# Edits to an antibody Fv against Bacillus FtsK

The target is the Bacillus cell division protein FtsK, with the sequence: MSWARLSDEVASEHYEEAKQFVVTLKVVNVTDLQRKFLIGYVAAAKIMERLEEACIVGRYVHGEGRKVLMNI

The starting Fv, numbered sequentially along each chain, is: VH: QVQLVESGGGLVKPGGSLRLSCVSSGFLVSDYLMSWVRQAPGGGLEWVANILPVGSRTYYVDSVKGRFTSSRDNTKNSLFLQLNSLRAEDTGIYYCTRVGVPSYNWGQGTLVTVSS VL: DVVLTQSPLSLPVILGQPASISCRSSQSLLNSNGITLFNWFQQRPGQSPRRLIYKVSDRDSGVPERFSGSGSGTDFTLEISRVEAEDVGIYYCMQLVKFRITFGQGTKVEIK

The predicted pose of the binder on its target:
Amino acid sequence: MSWARLSDEVASEHYEEAKQFVVTLKVVNVTDLQRKFLIGYVAAAKIMERLEEACIVGRYVHGEGRKVLMNI
Amino acid sequence: QVQLVESGGGLVKPGGSLRLSCVSSGFLVSDYLMSWVRQAPGGGLEWVANILPVGSRTYYVDSVKGRFTSSRDNTKNSLFLQLNSLRAEDTGIYYCTRVGVPSYNWGQGTLVTVSS
Amino acid sequence: DVVLTQSPLSLPVILGQPASISCRSSQSLLNSNGITLFNWFQQRPGQSPRRLIYKVSDRDSGVPERFSGSGSGTDFTLEISRVEAEDVGIYYCMQLVKFRITFGQGTKVEIK
């Protein structure tokens, strides 16, 4: 199994919980996802990309991370 | 390709009910903030309802609260809007929309006519 | 409730000339995260609306550079730098605060 395929599977497995976690935050970084779900950087980055496409988080801003656009 | 296809509109008497459907493809409805927006004949756009991409929480414009119910069926990748106690002012084209970037997607709409 | 008020409601334009549409909000659209979820939509005759601008000034995919958005707080502007025939239609501003959406009443753009 290629590394890219494994990280896709890990990202998909955690995406629903990641949505629920992120909407409780004001700012989120890839490292927050890595720590929360005990996953590698690539999988966490793929989750973050999906969250950005869904307009749940904003783009990365250096020094500030990503602002959560849809928080509860 | 993202597609949204609304159906279930029609002619109904005041006080009647309709169930609108939005069948979606090219994305998972559970992943996005989904909205219903309506447009009266010759009129402007009016937001009706949201359903959040987290859980099943919904929000409504005050004029339909208690009468309309929005829901999502993830196994059919579909949204539903139950329209109860319909009034003449509910007449219009009802659009299903997906909130996202870099695009905001609209269906073609389904016409609801409430004739007194 | 947030009310969006557009001006003008009817905008006759000249091909090749600039055009501008204003939208004022009854309250600040800056959310608790310092984000302003403010959008502009275009509806051509007989078509579903399409989004032109999100987050005040960001163009959606495929939107020509002649469209630009600006503003902050309660006052927002859509500008068309050089009007083209295909720009005819109705333009709406829209806000999203705490998962509730409001549209402006619309501005009809017509060629003189």

All structures, and all judgements of whether an edit strengthens, weakens or preserves binding, are computed rather than measured.

## CDR-L1 and CDR-H3

The first trial makes VL p.Asn33Val in CDR-L1, where the asparagine rests against target Lys26 and hydrogen-bonds to Lys67 and the backbone of Val68. The variant ranks worse than the parent, meaning the best design so far. No reliable pose emerges, so the cause is uncertain, although valine's side chain cannot form hydrogen bonds.

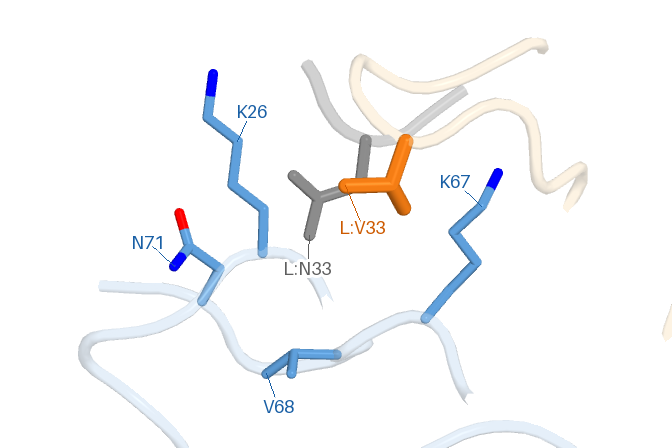
VL p.Asn33Val near target Lys26, Lys67, Val68 and Asn71, with the old side chain gray, the new one orange and target residues blue. Here and below, any dashes link polar atoms that lie close in one sampled model; the text counts only contacts that most of the models share.

In CDR-H3, VH p.Val101Ile enlarges a valine that touches target Glu53 and Cys55 and pairs its backbone with that of Glu53. Predicted affinity is about unchanged, and the parent stays. Isoleucine keeps the backbone bond and the packing against Cys55, though not against Glu53, suggesting that its extra carbon adds little.

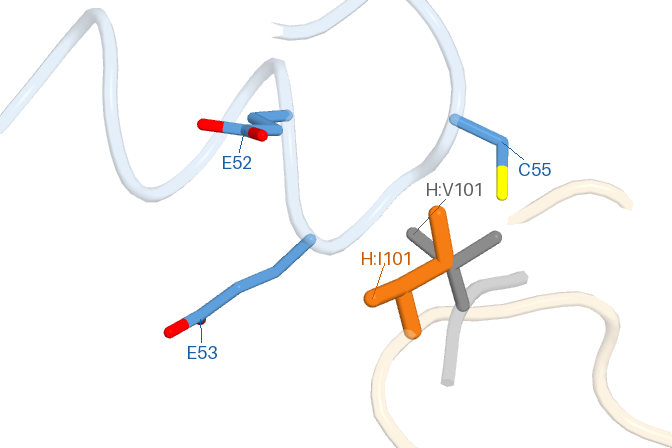
VH p.Val101Ile beside target Glu52, Glu53 and Cys55.

VH p.Pro102Thr + VL p.Thr36Pro changes two residues without stable target contacts. The pair is expected to enhance affinity and becomes the parent. VH Thr102 hydrogen-bonds to target Glu53 through both backbone and side chain, while VL Pro36 only grazes target Arg59. The pose shifts, bringing VH Leu52 and Arg57 onto target Met70 and drawing VH Leu33 away. Threonine plausibly helps by supplying donors that proline lacks, but neither edit is tested alone.

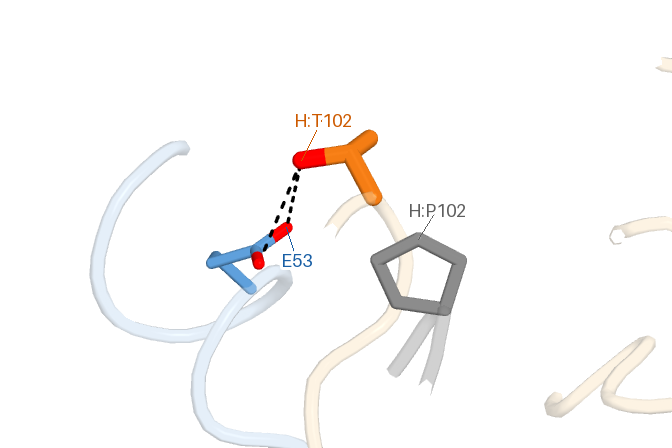
VH p.Pro102Thr beside target Glu53.

## Around target Met70 and Arg59

Next comes VH p.Leu52Glu + VH p.Val54Ala + VL p.Phe99Leu. On the target, the leucine touches Met70, the valine Lys19, Val23 and Ile56, and the phenylalanine Leu69 and Met70. Predicted affinity decreases, and the edits are dropped. Most contacts survive, but VH Ala54 loses target Ile56 while gaining a backbone bond to Gln20. Smaller side chains and a charge beside methionine probably suit this nonpolar surface less well.

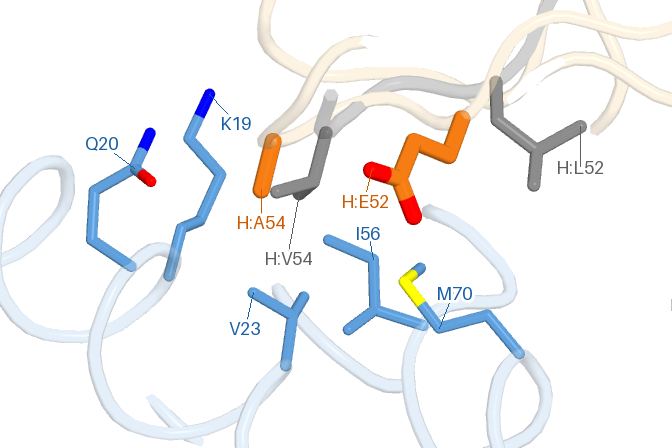
VH p.Leu52Glu + VH p.Val54Ala with target Lys19, Gln20, Val23, Ile56 and Met70.

VL p.Asn31Asp replaces a CDR-L1 asparagine that has no lasting partner on the target. The variant ranks better and is carried forward. Aspartate forms a salt bridge with target Arg59, and because the old and new side chains are similar in shape, charge is the likely source of the gain.

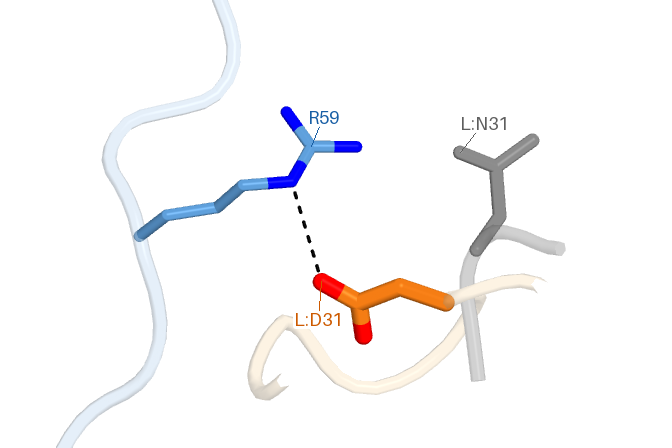
VL p.Asn31Asp beside target Arg59.

In CDR-H1, VH p.Leu33Ile alters a leucine that now only brushes target Ala54. Predicted affinity increases, giving a new parent. Isoleucine lies against target Met70, as does VH Pro53 once more, and VH Val101 gains a backbone bond to target Glu53. Branching closer to the main chain appears to fit this space better.

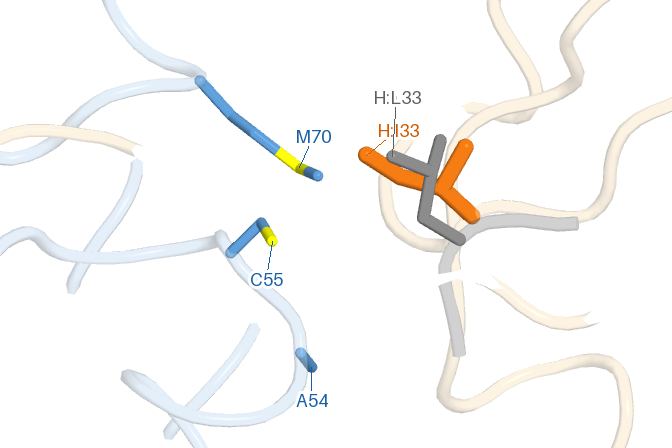
VH p.Leu33Ile with target Ala54, Cys55 and Met70.

## CDR-H2 and the surrounding loops

VH p.Thr58Lys adds a positive charge where the threonine makes no consistent target contact. The variant ranks about level with the parent and is not kept. Lysine also finds no partner, which may explain the indifference, although VH Thr102 now packs against target Glu53.

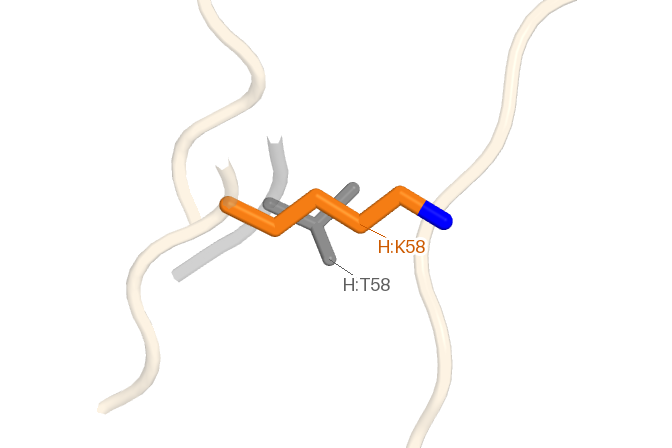
VH p.Thr58Lys, with no target residue near enough to draw.

The next trial combines VH p.Asp31Trp + VH p.Pro53Trp + VL p.Phe99Asn. The aspartate touches target Tyr15 and forms salt bridges with Lys19 and Arg50, despite lying near Glu16. The proline meets target Ile56 and Met70 and bonds to Lys19 through its backbone, while the phenylalanine covers Leu69 and Met70. The set is expected to reduce affinity and is discarded. VH Trp31 spreads over target Ser12, Tyr15 and Arg50 without salt bridges, and VH Trp53 scarcely reaches target Lys19. VL Asn99 trades target Leu69 for a bond to the Asn71 backbone. The new contacts apparently cannot replace the lost charge pairing and close fit.

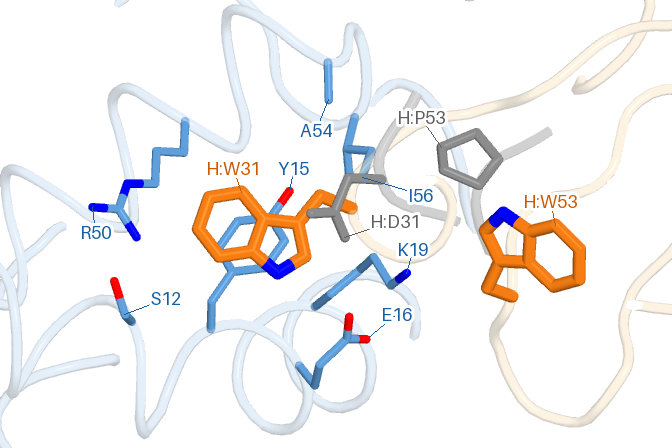
VH p.Asp31Trp + VH p.Pro53Trp with target residues including Tyr15, Lys19, Arg50 and Ile56.

In VH p.Val101Ala + VL p.Asn33Asp + VL p.Phe99Pro, the outgoing valine engages target Glu53 and the phenylalanine Leu69 and Met70. The asparagine, in the current pose, touches target Val61 and pairs its backbone with that of Arg59. This combination ranks worse, leaving the parent in place. VH Ala101 still holds target Glu53, and VL Asp33 adds a salt bridge to target Lys67, but VL Pro99 makes no stable contact. Losing the aromatic ring may outweigh the new bridge.

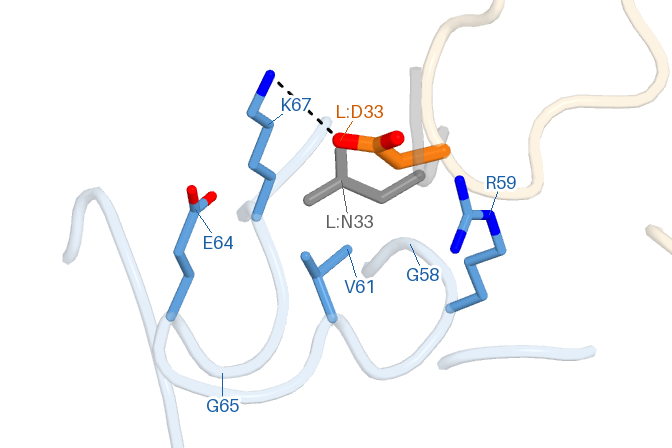
VL p.Asn33Asp with target residues including Arg59, Val61 and Lys67.

VH p.Pro53Tyr + VL p.Asn33Glu revisits the proline on target Lys19, Ile56 and Met70 and the asparagine on Arg59 and Val61. Predicted affinity decreases sharply, and neither edit is kept. The pose shifts: VH Tyr53 meets target Gln34, Leu38, Ile39 and Gly40, VL Glu33 has no steady partner, and other packing against target Tyr15, Val23 and Met70 is lost. As with tryptophan, a large ring may not fit the proline's place, though the VL edit could contribute.

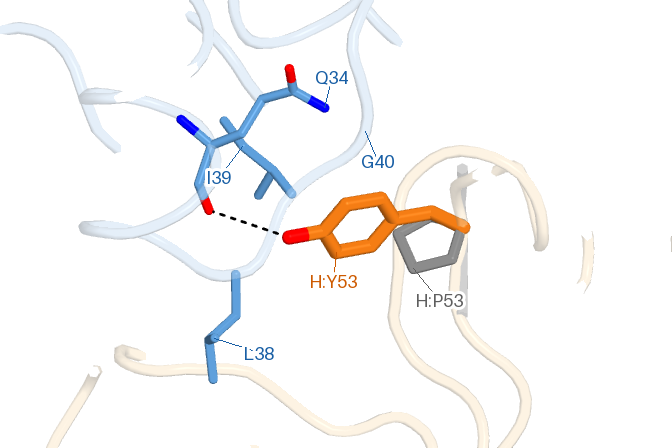
VH p.Pro53Tyr with target Gln34, Leu38, Ile39 and Gly40, the parent superimposed on the new pose.

## The rim of the interface

VH p.Ser56Gly + VH p.Thr58Lys + VL p.Leu30Asp changes three residues that lack persistent target contacts. The set is expected to enhance affinity and is adopted. The replacements make no such contacts either, and VH Val54 loses target Ile56, so the contacts do not explain the gain. The lysine was neutral alone, which points tentatively to the other edits or to the combination.

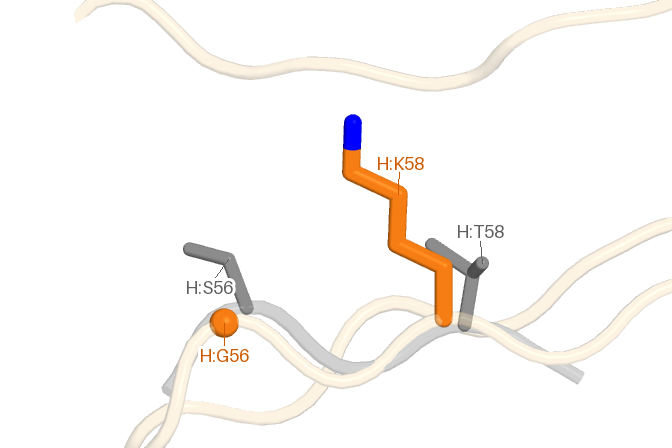
VH p.Ser56Gly + VH p.Thr58Lys, with no target residue within drawing range.

VH p.Arg57Asn + VL p.Gly34Asp replaces an arginine bonded to the backbone of target Met70 and a glycine that just skims Arg59. Predicted affinity holds roughly steady, and the parent is retained. VH Asn57 only grazes target Asn71, whereas VL Asp34 forms a salt bridge with target Lys67. The loss and gain may cancel, or both may matter little.

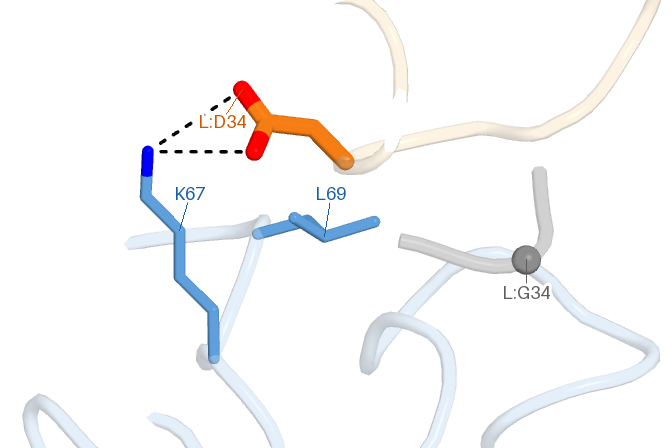
VL p.Gly34Asp with target Lys67 and Leu69, the parent superimposed on the new pose.

## Around target Glu53

In VH p.Leu52Ile + VH p.Val101Leu, the original leucine lies against target Met70, and the valine packs and hydrogen-bonds with Glu53. The variant ranks worse and is set aside. VH Ile52 loses its contact, while VH Leu101 reaches target Glu52 and keeps the backbone pairing with Glu53 but not the additional bond. VH Val54 also leaves target Met70, and VL Phe99 leaves target Leu69, so thinner cover of that patch is a likely cause.

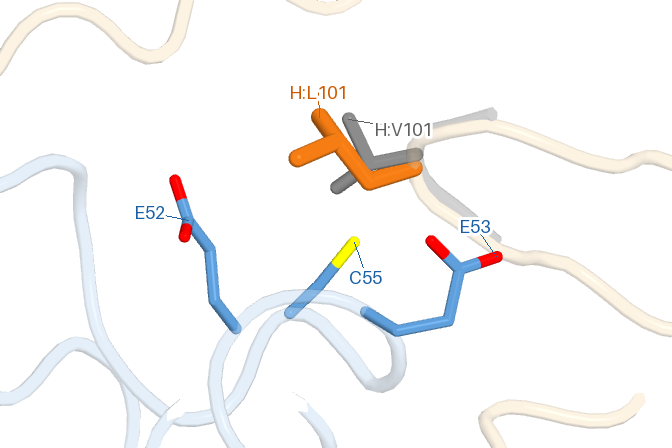
VH p.Val101Leu beside target Glu52, Glu53 and Cys55.

VH p.Ser30Gly + VH p.Leu52Thr + VH p.Ser103Gly affects, respectively, a backbone bond to target Lys19, packing against Met70 and a side-chain bond to Glu53. The set is expected to reduce affinity greatly and is rejected. Both glycines bond to those partners through their backbones, and threonine still touches target Met70, although VH Val54 no longer does. These modest changes hardly account for so large a drop; the missing serine hydroxyl at Glu53 and greater loop flexibility may contribute.

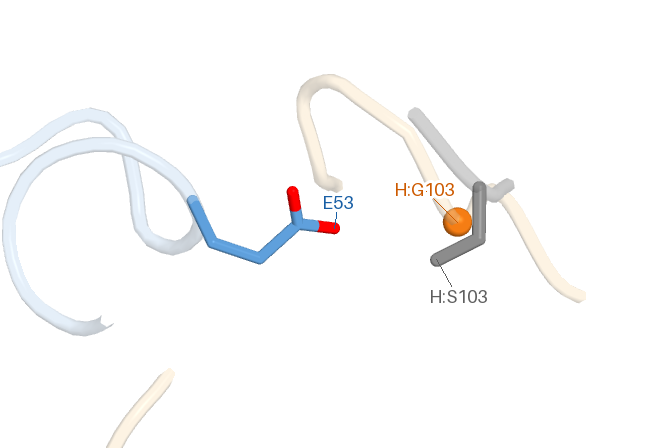
VH p.Ser103Gly beside target Glu53.

VH p.Gly100Asn + VL p.Gly34Glu adds side chains to glycines in marginal contact with target Glu53 and Arg59, respectively. The design ranks far worse, and the parent stands. VH Asn100 packs and hydrogen-bonds with target Glu53, but VH Val101 and Ser103 lose bonds to it. VL Glu34 forms a salt bridge with target Lys67. Since aspartate made that bridge in a neutral trial, disturbance of CDR-H3 seems the likelier cause.

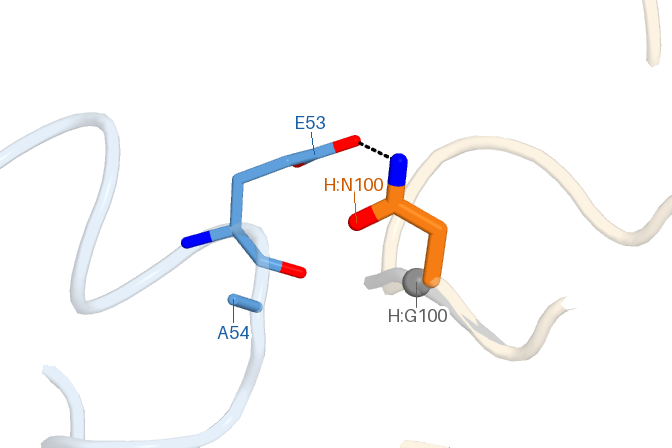
VH p.Gly100Asn with target Glu53 and Ala54.

## Along the C-terminal segment of the target sequence

VL p.Gly34Asn changes only the glycine that skims target Arg59. Predicted affinity is about the same, and the edit is not retained. Asparagine finds no stable partner and packing elsewhere rearranges modestly, suggesting that this position can accept a side chain without profiting from it.

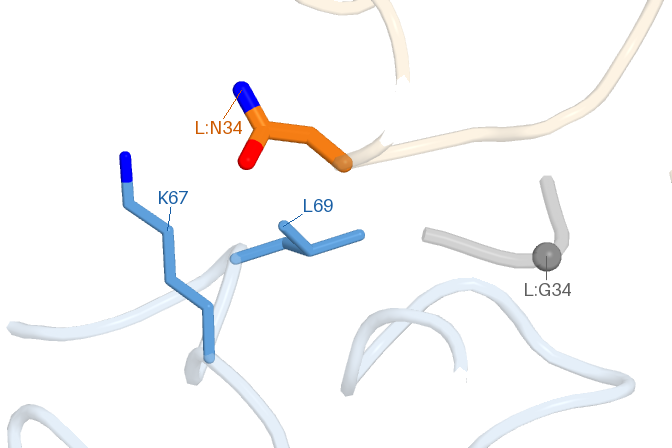
VL p.Gly34Asn with target Lys67 and Leu69, the parent superimposed on the new pose.

VH p.Arg57Tyr again replaces the arginine that bonds to the backbone of target Met70. The variant ranks alongside the parent, which is kept. Tyrosine gives up that bond and leans on target Ile72 instead. Together with the asparagine variant, this suggests that the bond is dispensable.

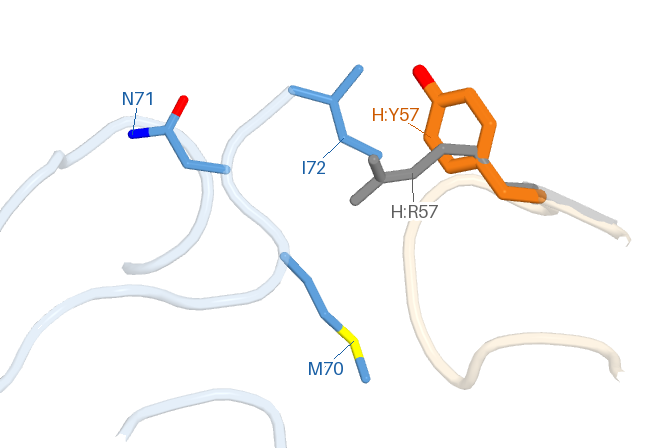
VH p.Arg57Tyr with target Met70, Asn71 and Ile72.

## The interface as a whole

The best design carries VH p.Leu33Ile + VH p.Ser56Gly + VH p.Thr58Lys + VH p.Pro102Thr + VL p.Leu30Asp + VL p.Asn31Asp + VL p.Thr36Pro. It ranks far better than the starting Fv, and its interface is predicted with confidence.

Its sequence is: VH: QVQLVESGGGLVKPGGSLRLSCVSSGFLVSDYIMSWVRQAPGGGLEWVANILPVGGRKYYVDSVKGRFTSSRDNTKNSLFLQLNSLRAEDTGIYYCTRVGVTSYNWGQGTLVTVSS VL: DVVLTQSPLSLPVILGQPASISCRSSQSLDDSNGIPLFNWFQQRPGQSPRRLIYKVSDRDSGVPERFSGSGSGTDFTLEISRVEAEDVGIYYCMQLVKFRITFGQGTKVEIK

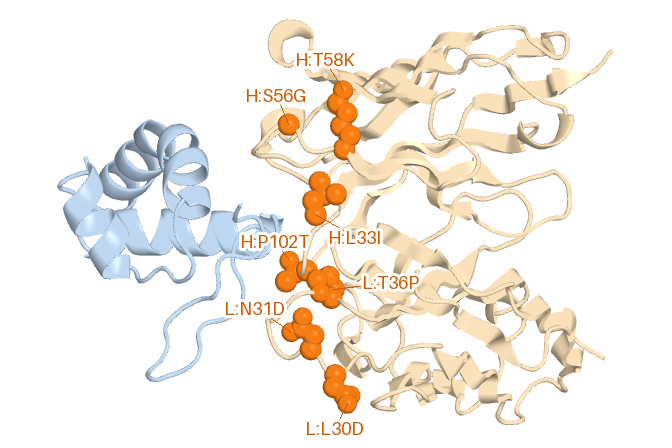
The final complex, with the target pale blue, the Fv pale orange and side chains that differ from the start as orange spheres.

The predictions favor a binder that surrounds target Glu53 with hydrogen-bond donors. CDR-H3 does this with the backbone of VH Val101 and the small hydroxyl-bearing VH Thr102 and Ser103, while VH Gly100 probably leaves them room. Over target Val23, Ile56, Leu69 and Met70, they favor closely fitting nonpolar side chains: VH Ile33, Leu52, Pro53 and Val54, with VL Ile35 and the aromatic VL Phe99. Shape matters here, since even an exchange of leucine for isoleucine alters predicted affinity.

Acidic residues are favored at particular sites. VH Asp31 pairs with target Lys19 and Arg50, and VL Asp31 improves the ranking, although its bridge to target Arg59 is not among the final model's steady contacts. VL Asn33, whose backbone pairs with that of target Arg59, is best retained, whereas VH Arg57 and VL Gly34 tolerate some change.

The predictions give no reason to seek a salt bridge with target Lys67, as no design that gains one ranks better. They also argue against large rings in place of VH Asp31 or Pro53, removal of the VL Phe99 ring, and replacement of VH Leu52, Gly100 or Ser103, though these cautions all rest on trials with several edits.